# Reading a minibinder interface on a bacterial ferredoxin-type protein

How can a small protein grip a surface that mixes exposed backbone, charged side chains and oily patches? Polar groups need new partners when they give up water, while nonpolar groups need a matching shape. That is the problem posed by this site on a bacterial 4Fe-4S ferredoxin-type domain-containing protein.

Target sequence: MPPVIDDKKCSKCGLCVEVCPVDVYFGSEKKSVPTVSYGEDCFFCSACVLECPADAIRLRYPLFAQPSYLSG

Starting minibinder, 85 residues: SPSLIMILEKVENGITFRARVFQVSEGELIVDFFHKGRIVMRNTGFIEPDALIVDYKKENMKSLSEEDKRILARFHNEVIMRILQ

The predicted pose of the binder on its target:
């Protein structure tokens, strides 16, 4: 699931729910840690990451193989 | 110690955006993003068997116009896609 929310950091402000252009966080309750209901629809636009005031959102980029320059 | 593996730059509307990509250890990256030479975001990337997990810490973002924030978002995505190639 591409967005991953750290519930210990999240301020429960709901900004990520408001800014997501494809409603990845649809159905999230007010003043709660958002639910990532449609993470498969995420196209990695980073809007939620840049708007999150608590830096609580990670993006998980799927890989089939590690990039070669990360081998050390 | 971290080794610099990549530098990317984008000049838009006369404003320089830069990214410096460092490999900290096997499976760990740091990417520093700069706006007008000032650091505005640091990404920490962790490689897992089937994913790159990117953690974000933003700084000095109030100094960016809304247009510059949109440019930064596009540049950020370009840099991440370059890392994943």
């Amino acid at each position: 699931m591409p967005p991953v929310i750290d519930d210990k950091k999240c301020s429960k402000c709901g900004l990520c729910v408001e800014v997501c252009p494809v409603d990845v966080y649809f159905g999230s309750e007010k003043k709660s840690v958002p639910t990532v209901s449609y993470g498969e629809d995420c196209f990695f636009c980073s809007a939620c990451v840049l708007e999150c005031p608590a830096d609580a959102i990670r993006l998980r980029y799927p890989l089939f193989a590690q990039p070669s320059y990360l081998s050390g | 110690s971290p080794s610099l593996i990549m530098i990317l730059e984008k000049v838009e509307n006369g404003i320089t955006f830069r990214a410096r990509v460092f490999q900290v250890s096997e499976g760990e990256l740091i990417v520093d993003f700069f706006h007008k030479g000032r650091i505005v975001m640091r990404n920490t990337g962790f490689i897992e068997p089937d994913a790159l997990i990117v953690d974000y810490k933003k700084e000095n973002m109030k100094s960016l116009s809304e247009e510059d924030k949109r440019i930064l978002a596009r540049f950020h995505n370009e840099v991440i896609m370059r890392i994943l190639q």

All structures and outcomes here are predicted by a model, and none comes from an experiment.

At the start, the binder's fifth strand pairs with the target backbone at Leu59 and Tyr61, while its helix lies across target Phe44, Ser46, Leu50 and Tyr61. Each design makes one binder mutation in the running best and is compared with it.

## Design 1: p.Asn77Glu

What happens when helix residue Asn77 becomes a longer, charged glutamate?

Result: The modelled interaction is about the same, and the running best stays. Asn77 rests against target Phe44 and hydrogen-bonds to its backbone, whereas glutamate only grazes target Phe43, Phe44 and Cys45. The lost contacts appear to matter little.

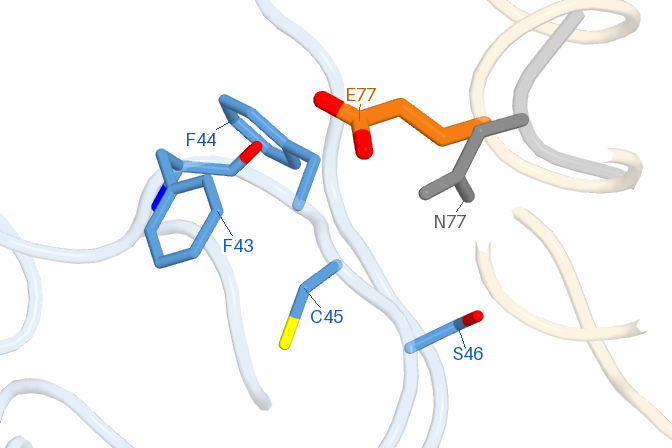
Close-up of p.Asn77Glu, with the old side chain gray, the new one orange, and target Phe43, Phe44, Cys45 and Ser46 blue. Dashes in these pictures mark polar contacts in a single prediction; the discussion ignores those that don't recur across predictions.

## Design 2: p.Ile80Met

How does methionine compare with isoleucine at helix position 80?

Result: The modelled interaction gets much stronger, and this becomes the running best. Both side chains lie against target Tyr61, so the contacts alone do not explain the gain. Unbranched, flexible methionine may settle more closely onto the aromatic ring.

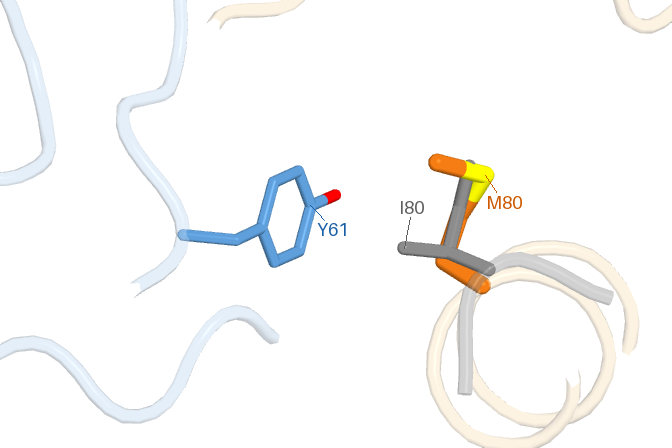
The p.Ile80Met site beside target Tyr61.

## Design 3: p.Gly27Asp

What follows when loop residue Gly27 acquires an acidic side chain?

Result: The calculation shows no clear preference, so glycine stays. Neither residue keeps a lasting contact with the target, which suggests that the added charge has nothing to engage.

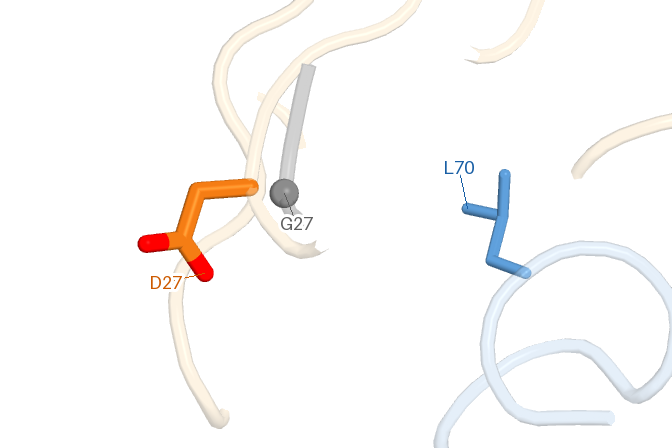
The p.Gly27Asp site, shown with target Leu70.

## Design 4: p.Ile53Asp

How does aspartate fare in place of Ile53 on the fifth strand?

Result: It is disfavored by the calculation and dropped. Ile53 lies against target Arg58 and Arg60. Aspartate still touches Arg60 and forms a salt bridge with Arg58, but binder Asp55 loses its own bridge to that arginine, and binder Ala51 loses contact with target Arg60. The mutation seems to relocate an ion pair while sacrificing nonpolar surface.

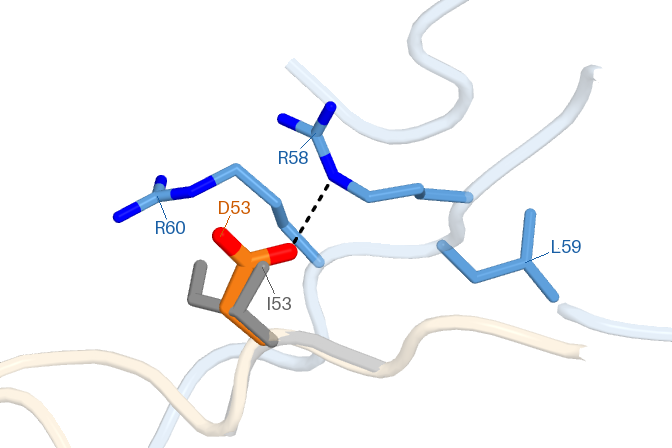
View of p.Ile53Asp with target Arg58, Leu59 and Arg60.

## Design 5: p.Tyr56Phe

What is the effect of removing the hydroxyl from Tyr56 on the fifth strand?

Result: The calculation favors the mutation, which joins Met80 in the running best. Phenylalanine keeps the contacts with target Val49, Arg58 and Leu59 but gives up a hydrogen bond to target Tyr61. In these largely nonpolar surroundings, that bond may not repay the cost of stripping water from the hydroxyl.

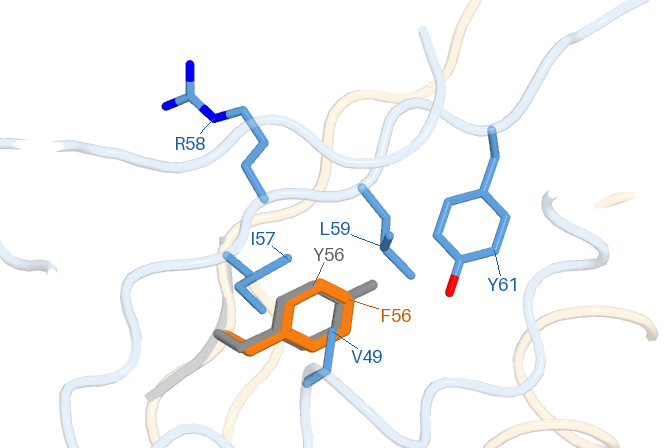
The p.Tyr56Phe site among target Val49, Ile57, Arg58, Leu59 and Tyr61.

## Design 6: p.Phe56Met

What if the ring at position 56 gives way to a flexible methionine?

Result: The modelled interaction gets much weaker, so Phe56 stays. Methionine keeps target Val49 and Leu59 but trades Arg58 for Tyr61. Binder Ile53 also loses touch with target Arg58, although binder Asn77 gains a hydrogen bond to the target Phe44 backbone. A flat, rigid ring probably fills this space better than a slender chain.

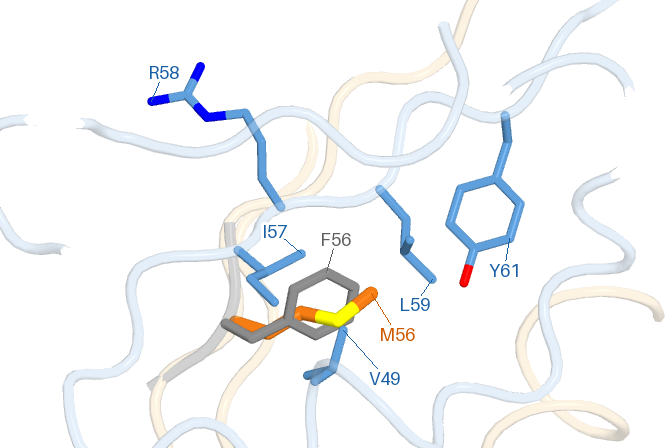
View of p.Phe56Met with target Val49, Arg58, Leu59 and Tyr61.

## Design 7: p.Glu26Leu

Does it matter if loop residue Glu26 becomes a nonpolar leucine?

Result: The prediction hardly moves, and the mutation is not kept. Glutamate skims target Ser71, while leucine rests on target Gly72, and the backbone of binder Pro49 gains a hydrogen bond to target Gln66. These additions near the target's chain end seem to contribute little.

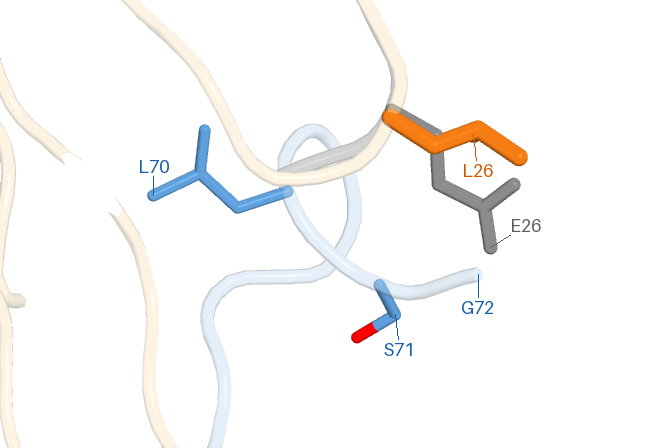
The p.Glu26Leu site with target Leu70, Ser71 and Gly72.

## Design 8: p.Leu52Lys

What does lysine do in place of Leu52 on the fifth strand?

Result: The calculation strongly disfavors it, and leucine stays. Leu52 pairs backbone to backbone with target Tyr61. With lysine, the model cannot place the binder reliably, so no new contacts can be described. Lysine could make the same backbone bond, which suggests that its charged side chain disturbs the binder's fold or the strand's surroundings.

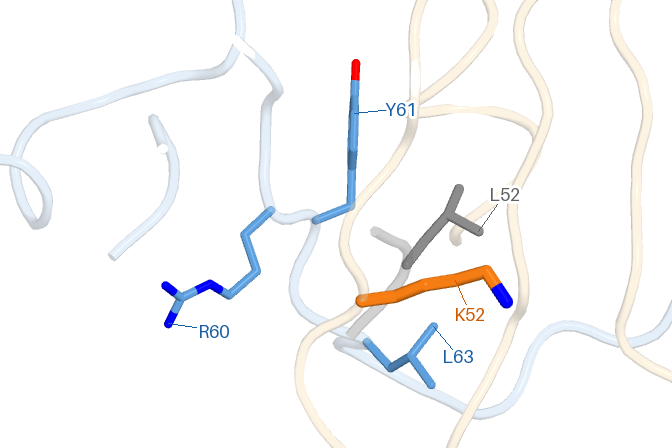
View of p.Leu52Lys with target Arg60, Tyr61 and Leu63.

## Design 9: p.His76Met

How does the design respond when helix residue His76 becomes methionine?

Result: The modelled interaction holds roughly level, leaving the running best unchanged. Histidine hydrogen-bonds to target Ser46, while methionine only brushes target Ser46 and Leu50. Histidine's bond apparently brings little net benefit.

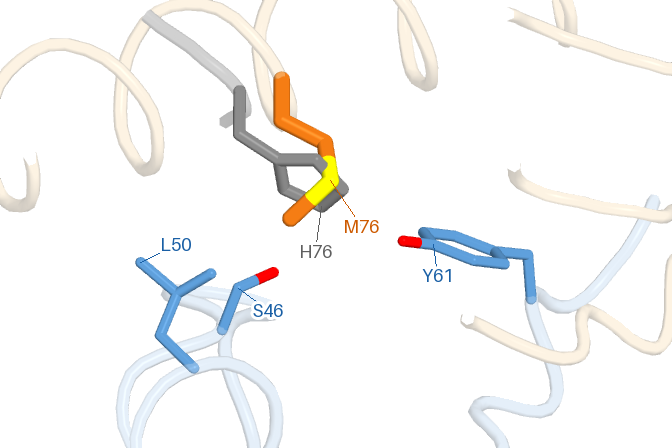
The p.His76Met site with target Ser46, Leu50 and Tyr61.

## Design 10: p.Ile47His

What comes of replacing Ile47 on the fourth strand with histidine?

Result: Neither version is clearly favored, so isoleucine remains. Ile47 touches target Gln66 and Leu70, whereas histidine meets target Pro67, Tyr69 and Leu70 and hydrogen-bonds to Tyr69. Binder Leu29 also reaches that tyrosine, and binder Asn77 bonds to the target Phe44 backbone. The cost of burying a polar ring may offset these additions.

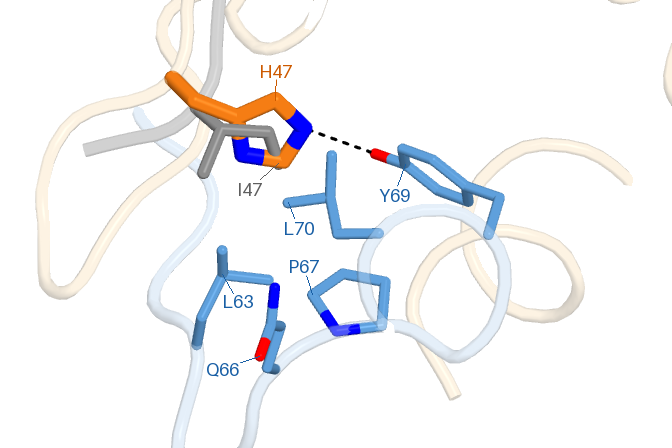
View of p.Ile47His with target Gln66, Pro67, Tyr69 and Leu70.

## Design 11: p.Phe56Ile

How does branched isoleucine compare with phenylalanine at strand position 56?

Result: The modelled interaction gets weaker, and Phe56 is retained. Isoleucine reaches target Val49 and Leu59 but, like methionine, misses Arg58. Contacts gained by binder Ala73, Asn77 and Ile83, with target Ser46, Phe44 and Tyr69 respectively, do not compensate. Being hydrophobic appears insufficient without the ring's shape.

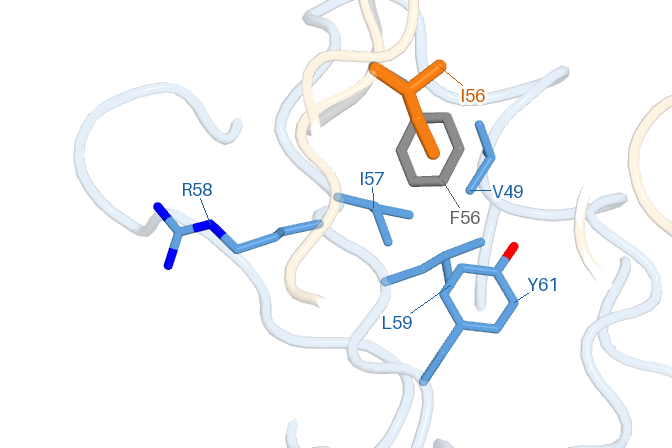
The p.Phe56Ile site among target Val49, Arg58, Leu59 and Tyr61.

## Design 12: p.Asn77Phe

What happens with an aromatic ring at helix position 77?

Result: The calculation is essentially indifferent, and asparagine stays. In the running best, Asn77 makes only glancing contact with target Phe44 and Cys45, while phenylalanine sits against Phe44. Together with the glutamate outcome, this suggests a tolerant position.

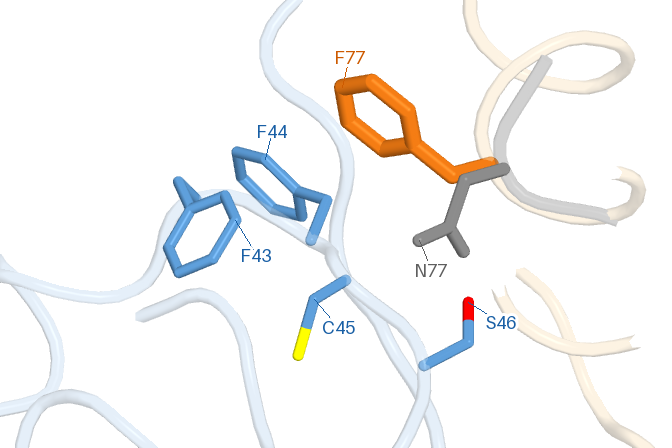
View of p.Asn77Phe with target Phe43, Phe44, Cys45 and Ser46.

## Design 13: p.Phe56Trp

What does the larger ring system of tryptophan do at strand position 56?

Result: This design is heavily disfavored by the calculation and set aside. Phenylalanine nestles against target Val49, Arg58 and Leu59, but tryptophan yields no trustworthy bound arrangement. The indole may be too bulky, though there are no contacts to confirm this.

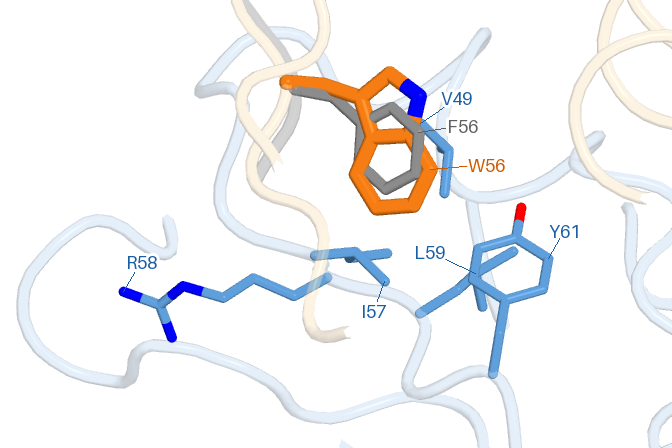
The p.Phe56Trp site with target Val49, Arg58, Leu59 and Tyr61.

## Design 14: p.Ile53Val

What if strand residue Ile53 is shortened to valine?

Result: Little changes in the modelled interaction, and isoleucine stays. Both residues lean on target Arg58 and Arg60, so the extra carbon seems dispensable.

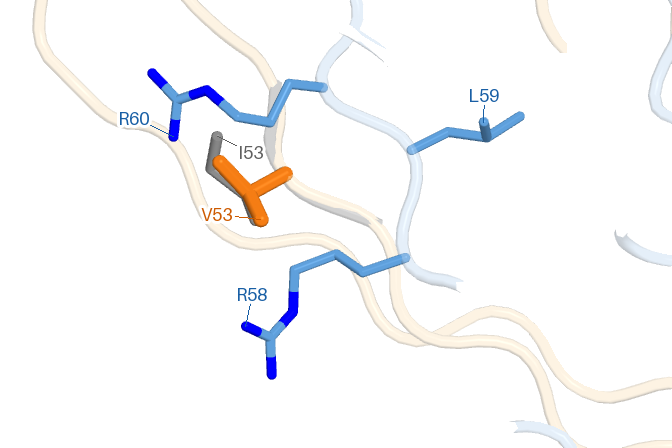
View of p.Ile53Val with target Arg58, Leu59 and Arg60.

## Design 15: p.Ile53Met

How does the longer, unbranched methionine fare at position 53?

Result: The computed outcome is about even, so the running best stands. Methionine preserves the contacts with target Arg58 and Arg60, while binder Asp55 and Ile83 gain contact with target Arg58 and Tyr69, respectively. Several nonpolar shapes apparently suit the hydrocarbon stems of these arginines.

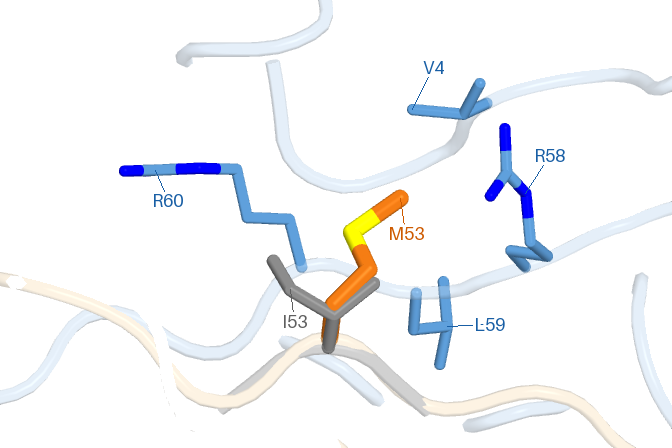
The p.Ile53Met site with target Val4, Arg58, Leu59 and Arg60.

## Design 16: p.Asp50Leu

What follows when binder loop residue Asp50 becomes leucine?

Result: No clear shift appears in the calculation, and aspartate is kept. Both residues make the same main-chain hydrogen bond with target Leu63, which may explain why the side chain matters little.

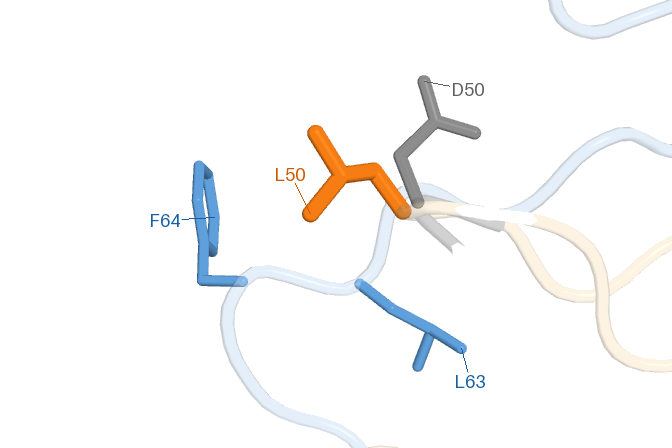
View of p.Asp50Leu with target Leu63 and Phe64.

## Design 17: p.His76Asn

What is the effect of a smaller polar residue, asparagine, at helix position 76?

Result: The modelled interaction gets stronger, and the mutation is carried forward. Asparagine keeps the hydrogen bond to target Ser46 and also fits snugly against that residue. Binder Ala73 gains contact with target Ser46 and Leu50, and binder Asn77 bonds to the target Phe44 backbone. The compact amide may let the helix sit closer than histidine or methionine allows.

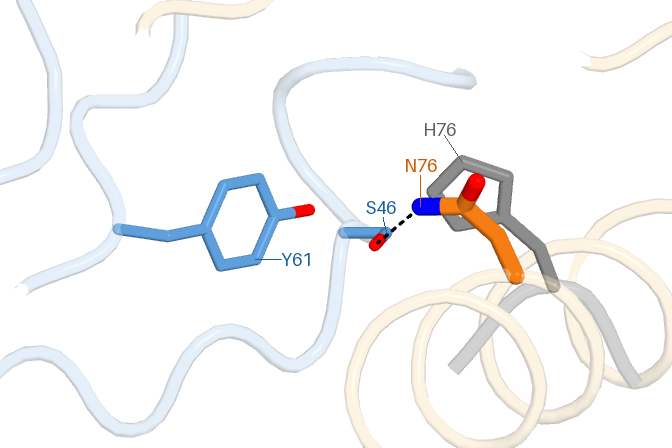
The p.His76Asn site with target Ser46 and Tyr61.

## The design with p.Tyr56Phe + p.His76Asn + p.Ile80Met

The best design overall carries p.Tyr56Phe + p.His76Asn + p.Ile80Met. The calculation favors it over the start by a large margin, and its interface is predicted with confidence.

Final sequence: SPSLIMILEKVENGITFRARVFQVSEGELIVDFFHKGRIVMRNTGFIEPDALIVDFKKENMKSLSEEDKRILARFNNEVMMRILQ

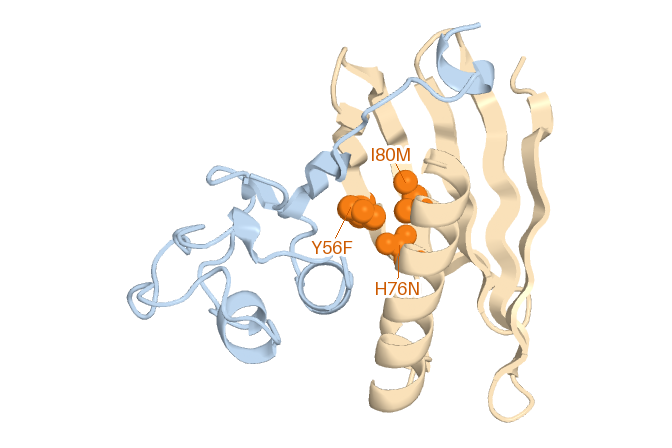
The whole final complex, with the target pale blue, the binder pale orange and the side chains that differ from the start as orange spheres.

## What this target wants from a binder

The predictions favor a paired strand with a closely fitting helix beside it. Binder Leu52 and Val54 bond to the backbone of target Tyr61 and Leu59. Salt bridges flank this pairing, including binder Asp55 to target Arg58 and binder Lys58 to target Asp55, though neither of those binder residues is tested by mutation.

On the binder strand, the calculation prefers phenylalanine at 56, leucine over lysine at 52, and a nonpolar residue at 53, where isoleucine, valine and methionine do about equally well. On the helix, it prefers methionine at 80 against target Tyr61 and a small hydrogen-bonding asparagine at 76 against target Ser46.

The predictions argue against lysine at 52, aspartate at 53, and enlarging, hydroxylating or removing the ring at 56. The mutations tried at binder positions 26, 27, 47, 50 and 77 make little difference even when they add contacts, so the modelled gains seem to depend on close fit at a few central positions.